The surface that the binder covered ran from a helical stretch onto the adjoining β-strands of its target, the 4Fe-4S-binding domain of the Fe-S cluster biogenesis protein NfuA from Sporomusaceae. The binder was a nanobody (VHH) of 126 residues, numbered here sequentially rather than by an antibody scheme. Nothing was measured experimentally, and all structures and binding effects were computational predictions.

Target sequence: MSENALEDKLKQVMDEKVRPLLAAHQGDIQVVDVKAGIVTVRLTGACATCPGSRSTVADIVETQIKEALPEIKKVVLVEQSVSSELIAEALRLLRHER

Starting nanobody sequence: DVQLVESGGGLVQAGGSLRVSCAASGRLFSFMDMGWFRQAPGKEREFVAAIASFRNTTYYADSVKGRFTISRDSAKNTVYLQMNSLKPEDTAVYYCAAALGGLGRPLSDEGEWEYWGQGTQVTVSS

Backbone model:
């Protein structure tokens, strides 16, 4: 699947399924990166501060994405204050060790 | 990283039209909120228009509603601002801005935008 087709499909899944569900709980989500089969996301709004929502978001996002895009291996949830250096290092470790 | 390059600015008579463009480079364009701000000499930079990544919902400052239209061409990684019925008060440097979508913050707040272009001058003569 081409890079544009993959991003377009992921965008569609986020717009149609993930973001509306989070909006019902006054939350939202950012796609921070898509690389090497890993989607990196950050919670925003009410979802960013609720521990139960974090677990639920990881399950929902991963399930919906993998149903539509079997090329996606994992969804990684990052904190709002995590620096881009830390994000890049975490992704490097995940790709290397997995 | 995202780089933004505006083009299409120029001199136009009052009542005329002009379209400015913003070409974005980098990854994740489909997930970006895109916006236009403007700054006239001696004034604070102000919000003009935005198009959200979420379903391409559009927003406009009251001063431009009905005259300006923001749009996006995802195939070209480009956002446009069509400016009709231009007035001398529209004279400004127009800046393209981008941020990852999903913040749930007011798109009219310039502090919420991560990437900025260098601007393109629009001058409306009376």
């Amino acid at each position: 699947m081409s890079e544009n087709a993959l991003e377009d499909k992921l965008k569609q899944v986020m717009d149609e399924k993930v973001r509306p569900l989070l909006a019902a709980h006054q939350g939202d989500i950012q796609v921070v990166d898509v690389k090497a089969g890993i989607v990196t996301v950050r919670l925003t709004g009410a979802c960013a501060t609720c521990p139960g929502s974090r677990s639920t978001v990881a399950d929902i996002v991963e399930t919906q994405i993998k149903e539509a895009l079997p090329e996606i291996k994992k969804v990684v949830l990052v904190e709002q204050s995590v620096s881009s250096e830390l994000i890049a290092e975490a992704l490097r470790l995940l790709r290397h060790e997995r | 990283d995202v780089q933004l390059v505006e083009s299409g600015g120029g001199l136009v008579q009052a009542g005329g039209s002009l379209r400015v463009s913003c070409a974005a480079s980098g990854r994740l364009f489909s997930f970006m909120d895109m916006g236009w701000f403007r700054q006239a000499p001696g004034k604070e930079r102000e919000f003009v228009a935005a198009i959200a990544s979420f379903r391409n919902t559009t927003y406009y400052a009251d001063s431009v509603k009905g005259r300006f239209t923001i749009s996006r061409d995802s195939a070209k990684n480009t956002v446009y601002l069509q400016m009709n019925s231009l007035k001398p008060e529209d004279t400004a440097v127009y800046y393209c801005a981008a941020a990852l979508g999903g913040l749930g913050r007011p798109l009219s707040d310039e502090g919420e935008w991560e990437y900025w272009g260098q601007g393109t001058q629009v001058t409306v003569s009376s």

All three complementarity-determining regions (CDRs) touched the target at the start. CDR1 bridged the helix near target Lys11 and the strand near Asp33, CDR2 lay along the helical stretch as far as target Arg19, and CDR3 sat around target Gln30. Each design was made by mutating the reference, meaning the best nanobody so far, and was then compared with it.

Relative to the starting reference, p.Phe31Tyr/p.Gly102Phe made the nanobody a much poorer predicted binder. Binder Phe31 had nestled among target Glu7, Leu10, Lys11 and Val31. Tyrosine hydrogen-bonded to the backbone of Glu7 and Lys11 but kept close packing only with Lys11 and Val31. At binder position 102, phenylalanine exchanged a backbone hydrogen bond to target Thr44 for a nonpolar contact. Either mutation could have been responsible, and neither was kept.

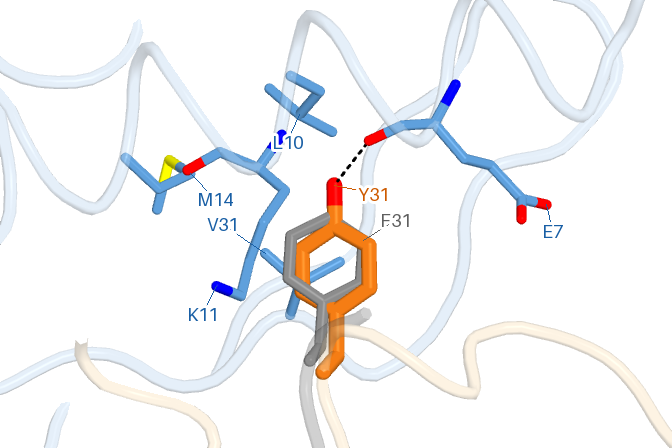
The p.Phe31Tyr site, with the old side chain in gray, the new one in orange, and target Glu7, Leu10, Lys11, Met14 and Val31 in blue. Here and below, any dashes link polar atoms that lie close in one sampled model; the text goes by what most predictions agree on, which may be fewer bonds.

Following p.Arg27Glu, the modelled complex was less stable. Binder Arg27 had formed a salt bridge with target Asp33 and a hydrogen bond to the backbone of Val34. Glutamate made neither and brought a negative charge close to target Glu3 and Asp33, probably turning attraction into repulsion. The reference kept its arginine.

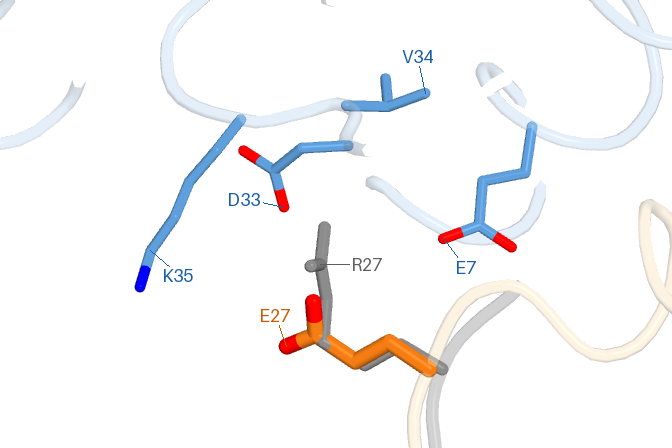
The p.Arg27Glu site beside target Glu7, Asp33, Val34 and Lys35.

As a result of p.Phe31Met, a great deal of predicted affinity was lost. Methionine touched the same target residues as phenylalanine, while elsewhere binder Leu28 gained contact with target Glu7 and binder Arg55 lost a hydrogen bond to the backbone of target Asp15. These shifts hardly explained so large a loss, although a flexible chain may fill the site less well than a flat ring. The design was discarded.

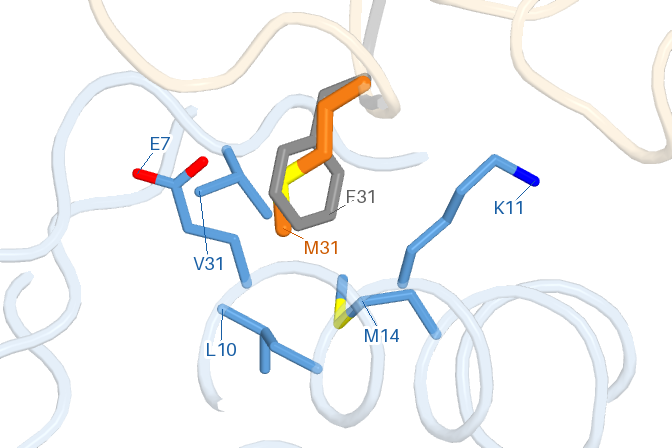
The p.Phe31Met site among target Glu7, Leu10, Lys11, Met14 and Val31.

The p.Phe54Arg/p.Leu100Gln form performed worse than the reference in the predictions. Binder Phe54 had rested against target Asp15 and Arg19. Arginine reached a salt bridge with target Asp28, but left Asp15 and placed its charge beside the positive Arg19. Binder Leu100 had lain against target Gln30 and Val32, with a backbone hydrogen bond to Gln30, whereas glutamine only grazed that strand. The effects could not be separated, and both mutations were dropped.

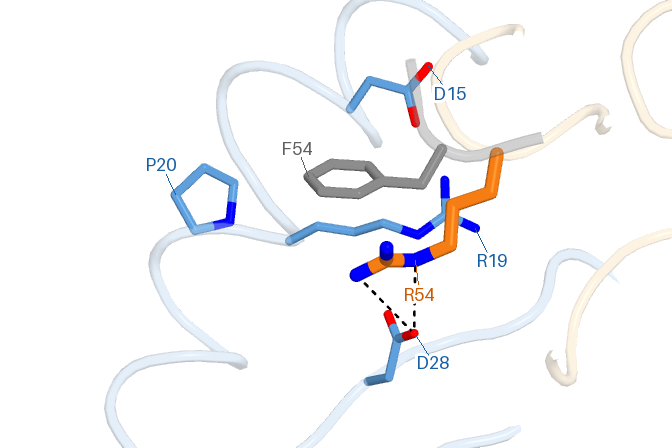
The p.Phe54Arg site with target Asp15, Arg19, Pro20 and Asp28.

The p.Gly101Tyr variant was expected to bind more weakly than the reference. Binder Gly101 had scarcely met target Ile29 and Gln30. Tyrosine pressed against target Arg19 and Gln30 and made hydrogen bonds along the strand from Ile29 to Val31. These added contacts did not explain the result; perhaps the loop needed the backbone freedom of glycine, which was retained.

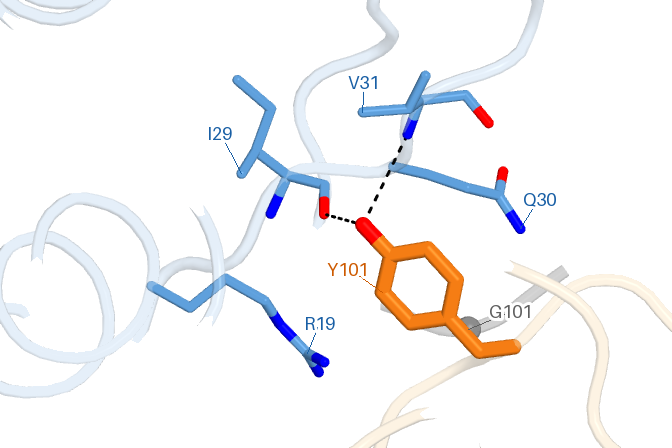
The p.Gly101Tyr site with target Arg19, Ile29, Gln30 and Val31.

Compared with the reference, p.Leu100Ser gave a poorer predicted binder. Serine only brushed target Gln30, giving up the leucine's backbone hydrogen bond to that residue and its packing against Gln30 and Val32. A short polar side chain was probably unable to cover this partly nonpolar patch, and Leu100 stayed in the binder.

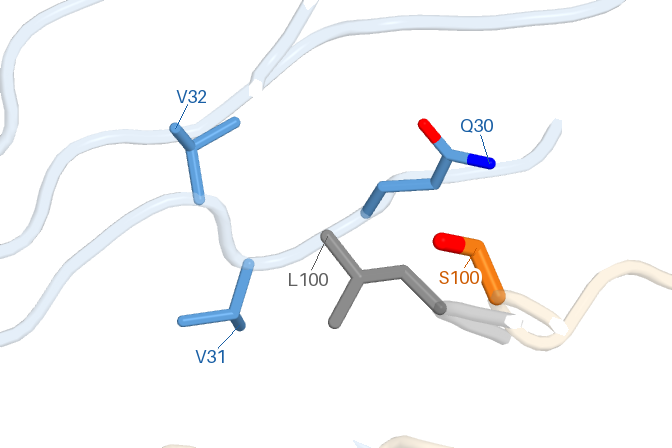
The p.Leu100Ser site beside target Gln30, Val31 and Val32.

After p.Ser53Gly, the complex was computed to be less stable. The backbone hydrogen bond from binder position 53 to target Lys11 survived, but the bond to target Arg19 disappeared with the serine hydroxyl. This suggested that even a small polar side chain contributed usefully, and the serine was kept.

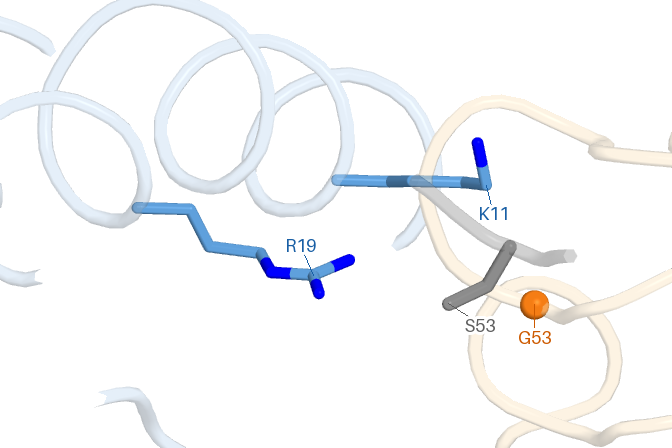
The p.Ser53Gly site with target Lys11 and Arg19.

With p.Asn56Asp, predicted affinity toward the target was gained. Binder Asn56 had made no lasting contact, whereas aspartate formed a salt bridge with target Lys11. The side chains are almost the same size, so the new negative charge was the likely cause. This design became the reference.

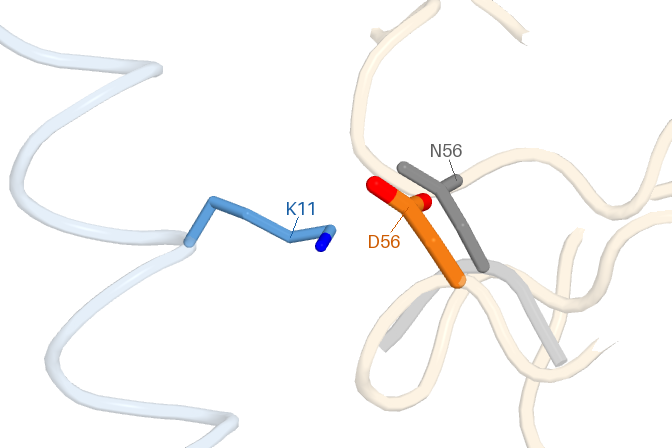
The p.Asn56Asp site with target Lys11.

Against the target, the p.Ser30Arg form was predicted to perform better than the new reference. Binder Ser30 had touched only target Lys11. Arginine extended along Glu7, Asp8 and Lys11 of the helix and formed salt bridges with the acidic pair. The bridge from binder Asp56 to target Lys11 was lost, but the new interactions apparently outweighed it. The reference now carried both Arg30 and Asp56.

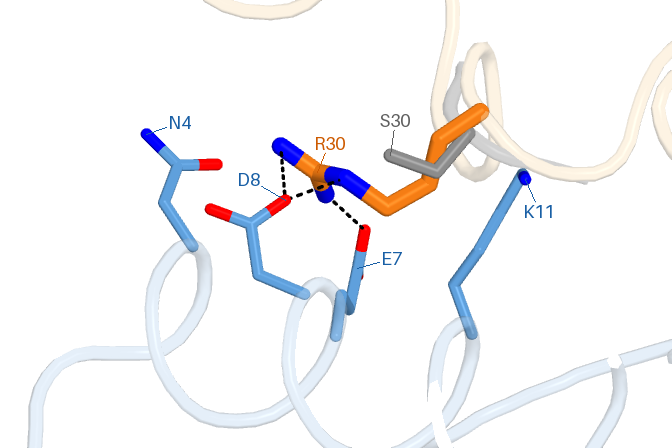
The p.Ser30Arg site with target Asn4, Glu7, Asp8 and Lys11.

The p.Arg30Asp variant was expected to show far weaker binding than the reference. It could not be placed reliably on the target, so no new contacts could be described. A carboxylate facing target Glu7 and Asp8 would plausibly be repelled where arginine had been attracted. Binder Arg30 was retained.

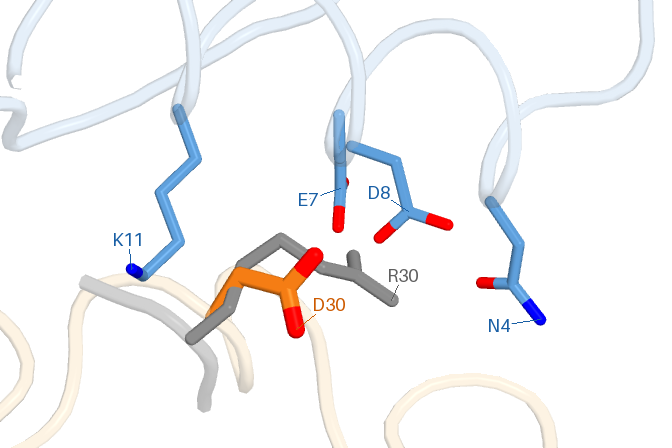
The p.Arg30Asp site with target Asn4, Glu7, Asp8 and Lys11.

Relative to the reference, p.Phe31Trp made the nanobody a far poorer binder in the model. Tryptophan kept contact with target Leu10, Lys11 and Val31, reached Met14, and hydrogen-bonded to Glu7 instead of lying against it. Elsewhere, binder Arg30 lost its packing with target Asp8, and CDR3 traded contacts with target Thr44 and Gln30 for others with Asp28. The larger ring may have fitted only by unsettling the rest of the interface, and it was not adopted.

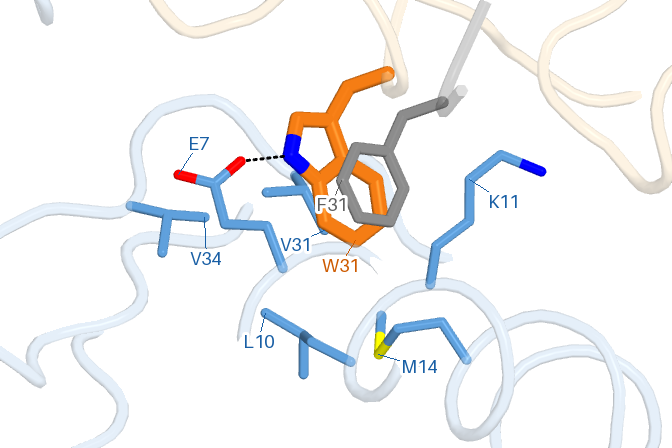
The p.Phe31Trp site among target Glu7, Leu10, Lys11, Met14, Val31 and Val34.

Following p.Gly102Asp/p.Gly104Tyr, the predicted complex was more stable. Binder Gly104 had had no regular partner, but tyrosine lay across target Gln26, Gly27 and Asp28 and hydrogen-bonded to the backbone of Gly27. Binder Leu103 moved from target Gln30 to Asp28, adding a backbone hydrogen bond. Binder Asp102 lost the glycine's bond to target Thr44 and sat near the like charge of Asp28. The contacts around the tyrosine looked more favorable, but neither mutation was tested alone. Both entered the reference.

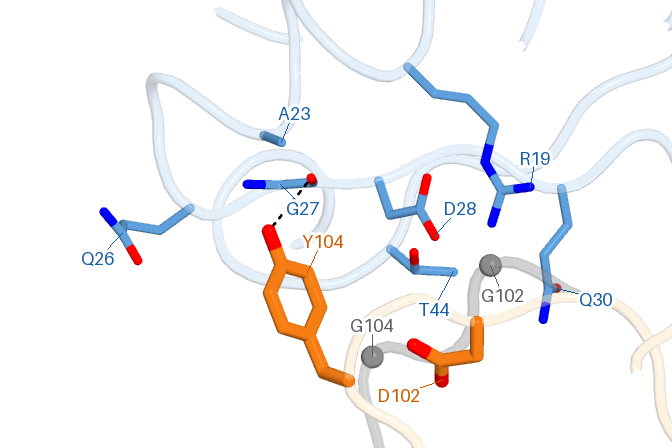
The p.Gly102Asp/p.Gly104Tyr sites with target residues including Gln26, Gly27, Asp28, Gln30 and Thr44.

As a result of p.Arg27Asp, computed affinity fell sharply. In the current reference, binder Arg27 formed salt bridges with target Glu3 and Asp33 and still bonded to the backbone of Val34. The variant yielded no trustworthy binding arrangement. As with glutamate earlier, a negative side chain probably conflicted with this acidic patch, and the reference was unchanged.

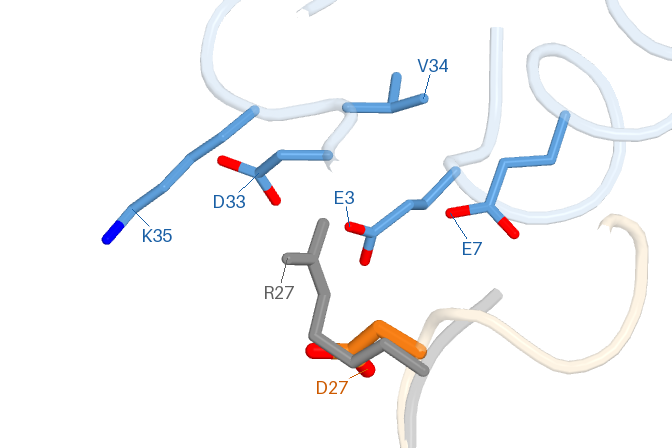
The p.Arg27Asp variant laid onto the earlier design's pose, with target Glu3, Glu7, Asp33, Val34 and Lys35.

The p.Ser53His/p.Asp56Tyr form was predicted to perform much worse than the reference. The nanobody adopted a different pose, in which its His53 bonded to the backbone of target Val32, in place of the serine's bonds to target Lys11 and Arg19. Binder Asp56 had only skimmed Lys11, and tyrosine found no consistent partner. Added bulk in CDR2 may have disfavored the original fit, though neither mutation could be singled out. Both were set aside.

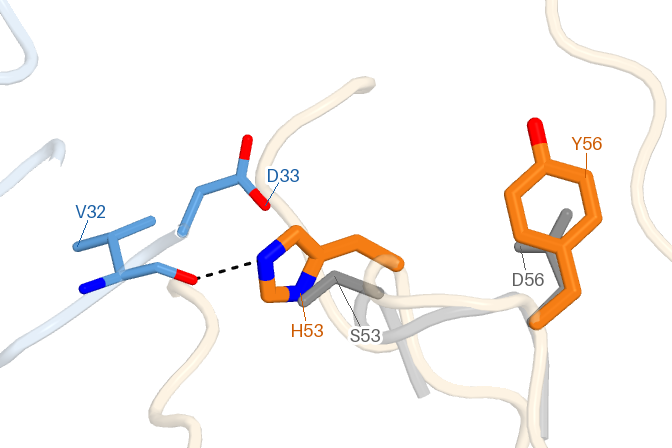
The p.Ser53His/p.Asp56Tyr sites near target Val32 and Asp33, with the old binder laid onto the new pose.

The p.Leu100Met variant was expected to bind far more weakly than the reference. By this stage binder Leu100 made only glancing contact with target Gln30, Val31, Val32 and Arg42. Methionine settled against Val32 and Arg42, but with the nanobody in a different pose. The local contacts did not account for the loss; the branched leucine may have helped to shape CDR3, and it remained in place.

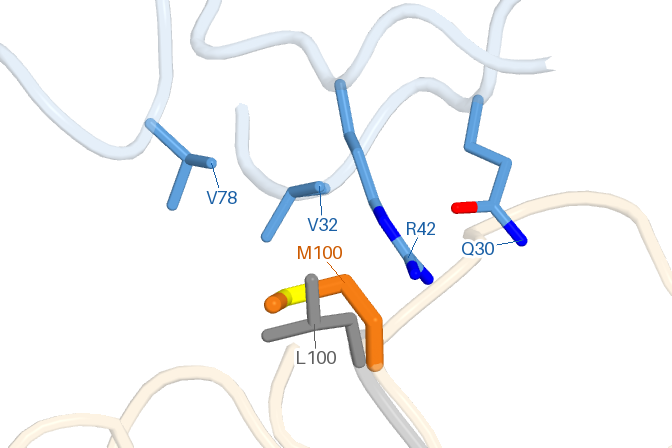
The p.Leu100Met site near target Gln30, Val32, Arg42 and Val78, with the old binder laid onto the new pose.

Compared with the reference, p.Leu100Pro/p.Leu103Pro produced a much poorer predicted binder. Binder Pro100 hardly reached target Gln30. Binder Pro103 still touched target Asp28 but lost the backbone hydrogen bond to it, and binder Tyr104 also lost its packing there. In CDR2, Phe54 left target Pro20, although Asp56 regained its salt bridge with target Lys11. Proline restricts the backbone and lacks an amide hydrogen, so either mutation might have distorted CDR3. Neither was kept.

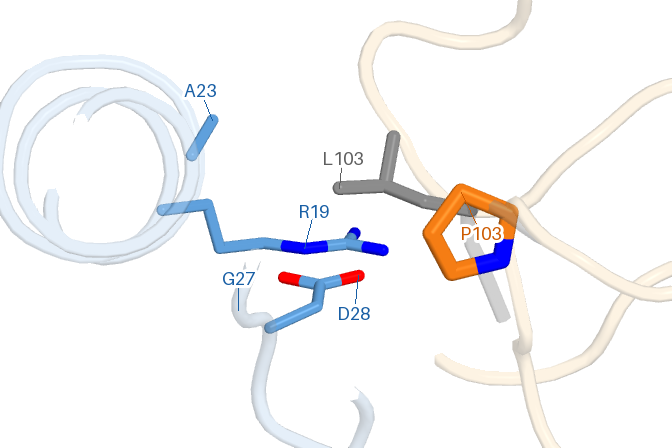
The p.Leu103Pro site with target Arg19, Ala23, Gly27 and Asp28.

The best design overall was therefore p.Ser30Arg/p.Asn56Asp/p.Gly102Asp/p.Gly104Tyr. It was predicted to bind far better than the starting nanobody, and its interface was modelled with confidence.

Final nanobody sequence: DVQLVESGGGLVQAGGSLRVSCAASGRLFRFMDMGWFRQAPGKEREFVAAIASFRDTTYYADSVKGRFTISRDSAKNTVYLQMNSLKPEDTAVYYCAAALGDLYRPLSDEGEWEYWGQGTQVTVSS

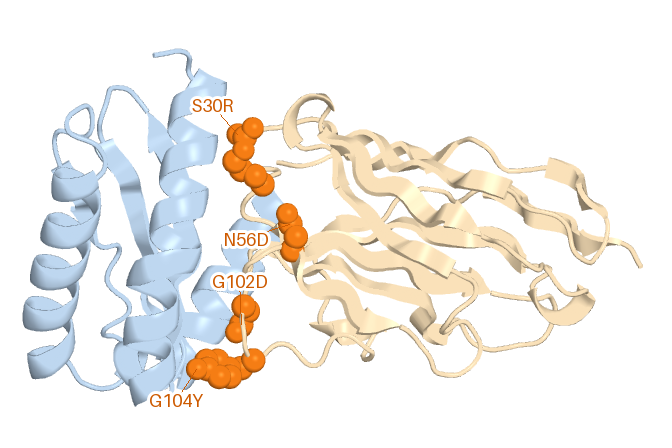
The whole final complex, with the target in pale blue, the binder in pale orange, and side chains that differ from the start as orange spheres.

Taken together, the predictions favored a CDR1 with long positive side chains facing the target's acidic patches: Arg27 toward target Glu3 and Asp33, and Arg30 toward target Glu7 and Asp8. At binder position 31, against target Leu10 and Val31, they strongly preferred phenylalanine to methionine or tryptophan; tyrosine also fared badly, though only as part of a pair. In CDR2 they favored the small hydroxyl of Ser53 for target Arg19, with binder Phe54 and Arg55 holding the helix around target Asp15. Aspartate at binder position 56 helped when introduced, but its salt bridge did not persist in the final design.

In CDR3, the predictions favored leucine at 100, glycine at 101, and the Asp102/Tyr104 pair, with binder Leu103 and the aromatic ring covering target Gln26 to Asp28. They argued against acidic residues at binder positions 27 and 30 and, on the evidence of paired mutations only, against bulky residues at 53 and 56 or prolines at 100 and 103. Additional contacts alone were not enough: the favored designs matched the target's local charge or covered more of its surface while preserving the existing pose.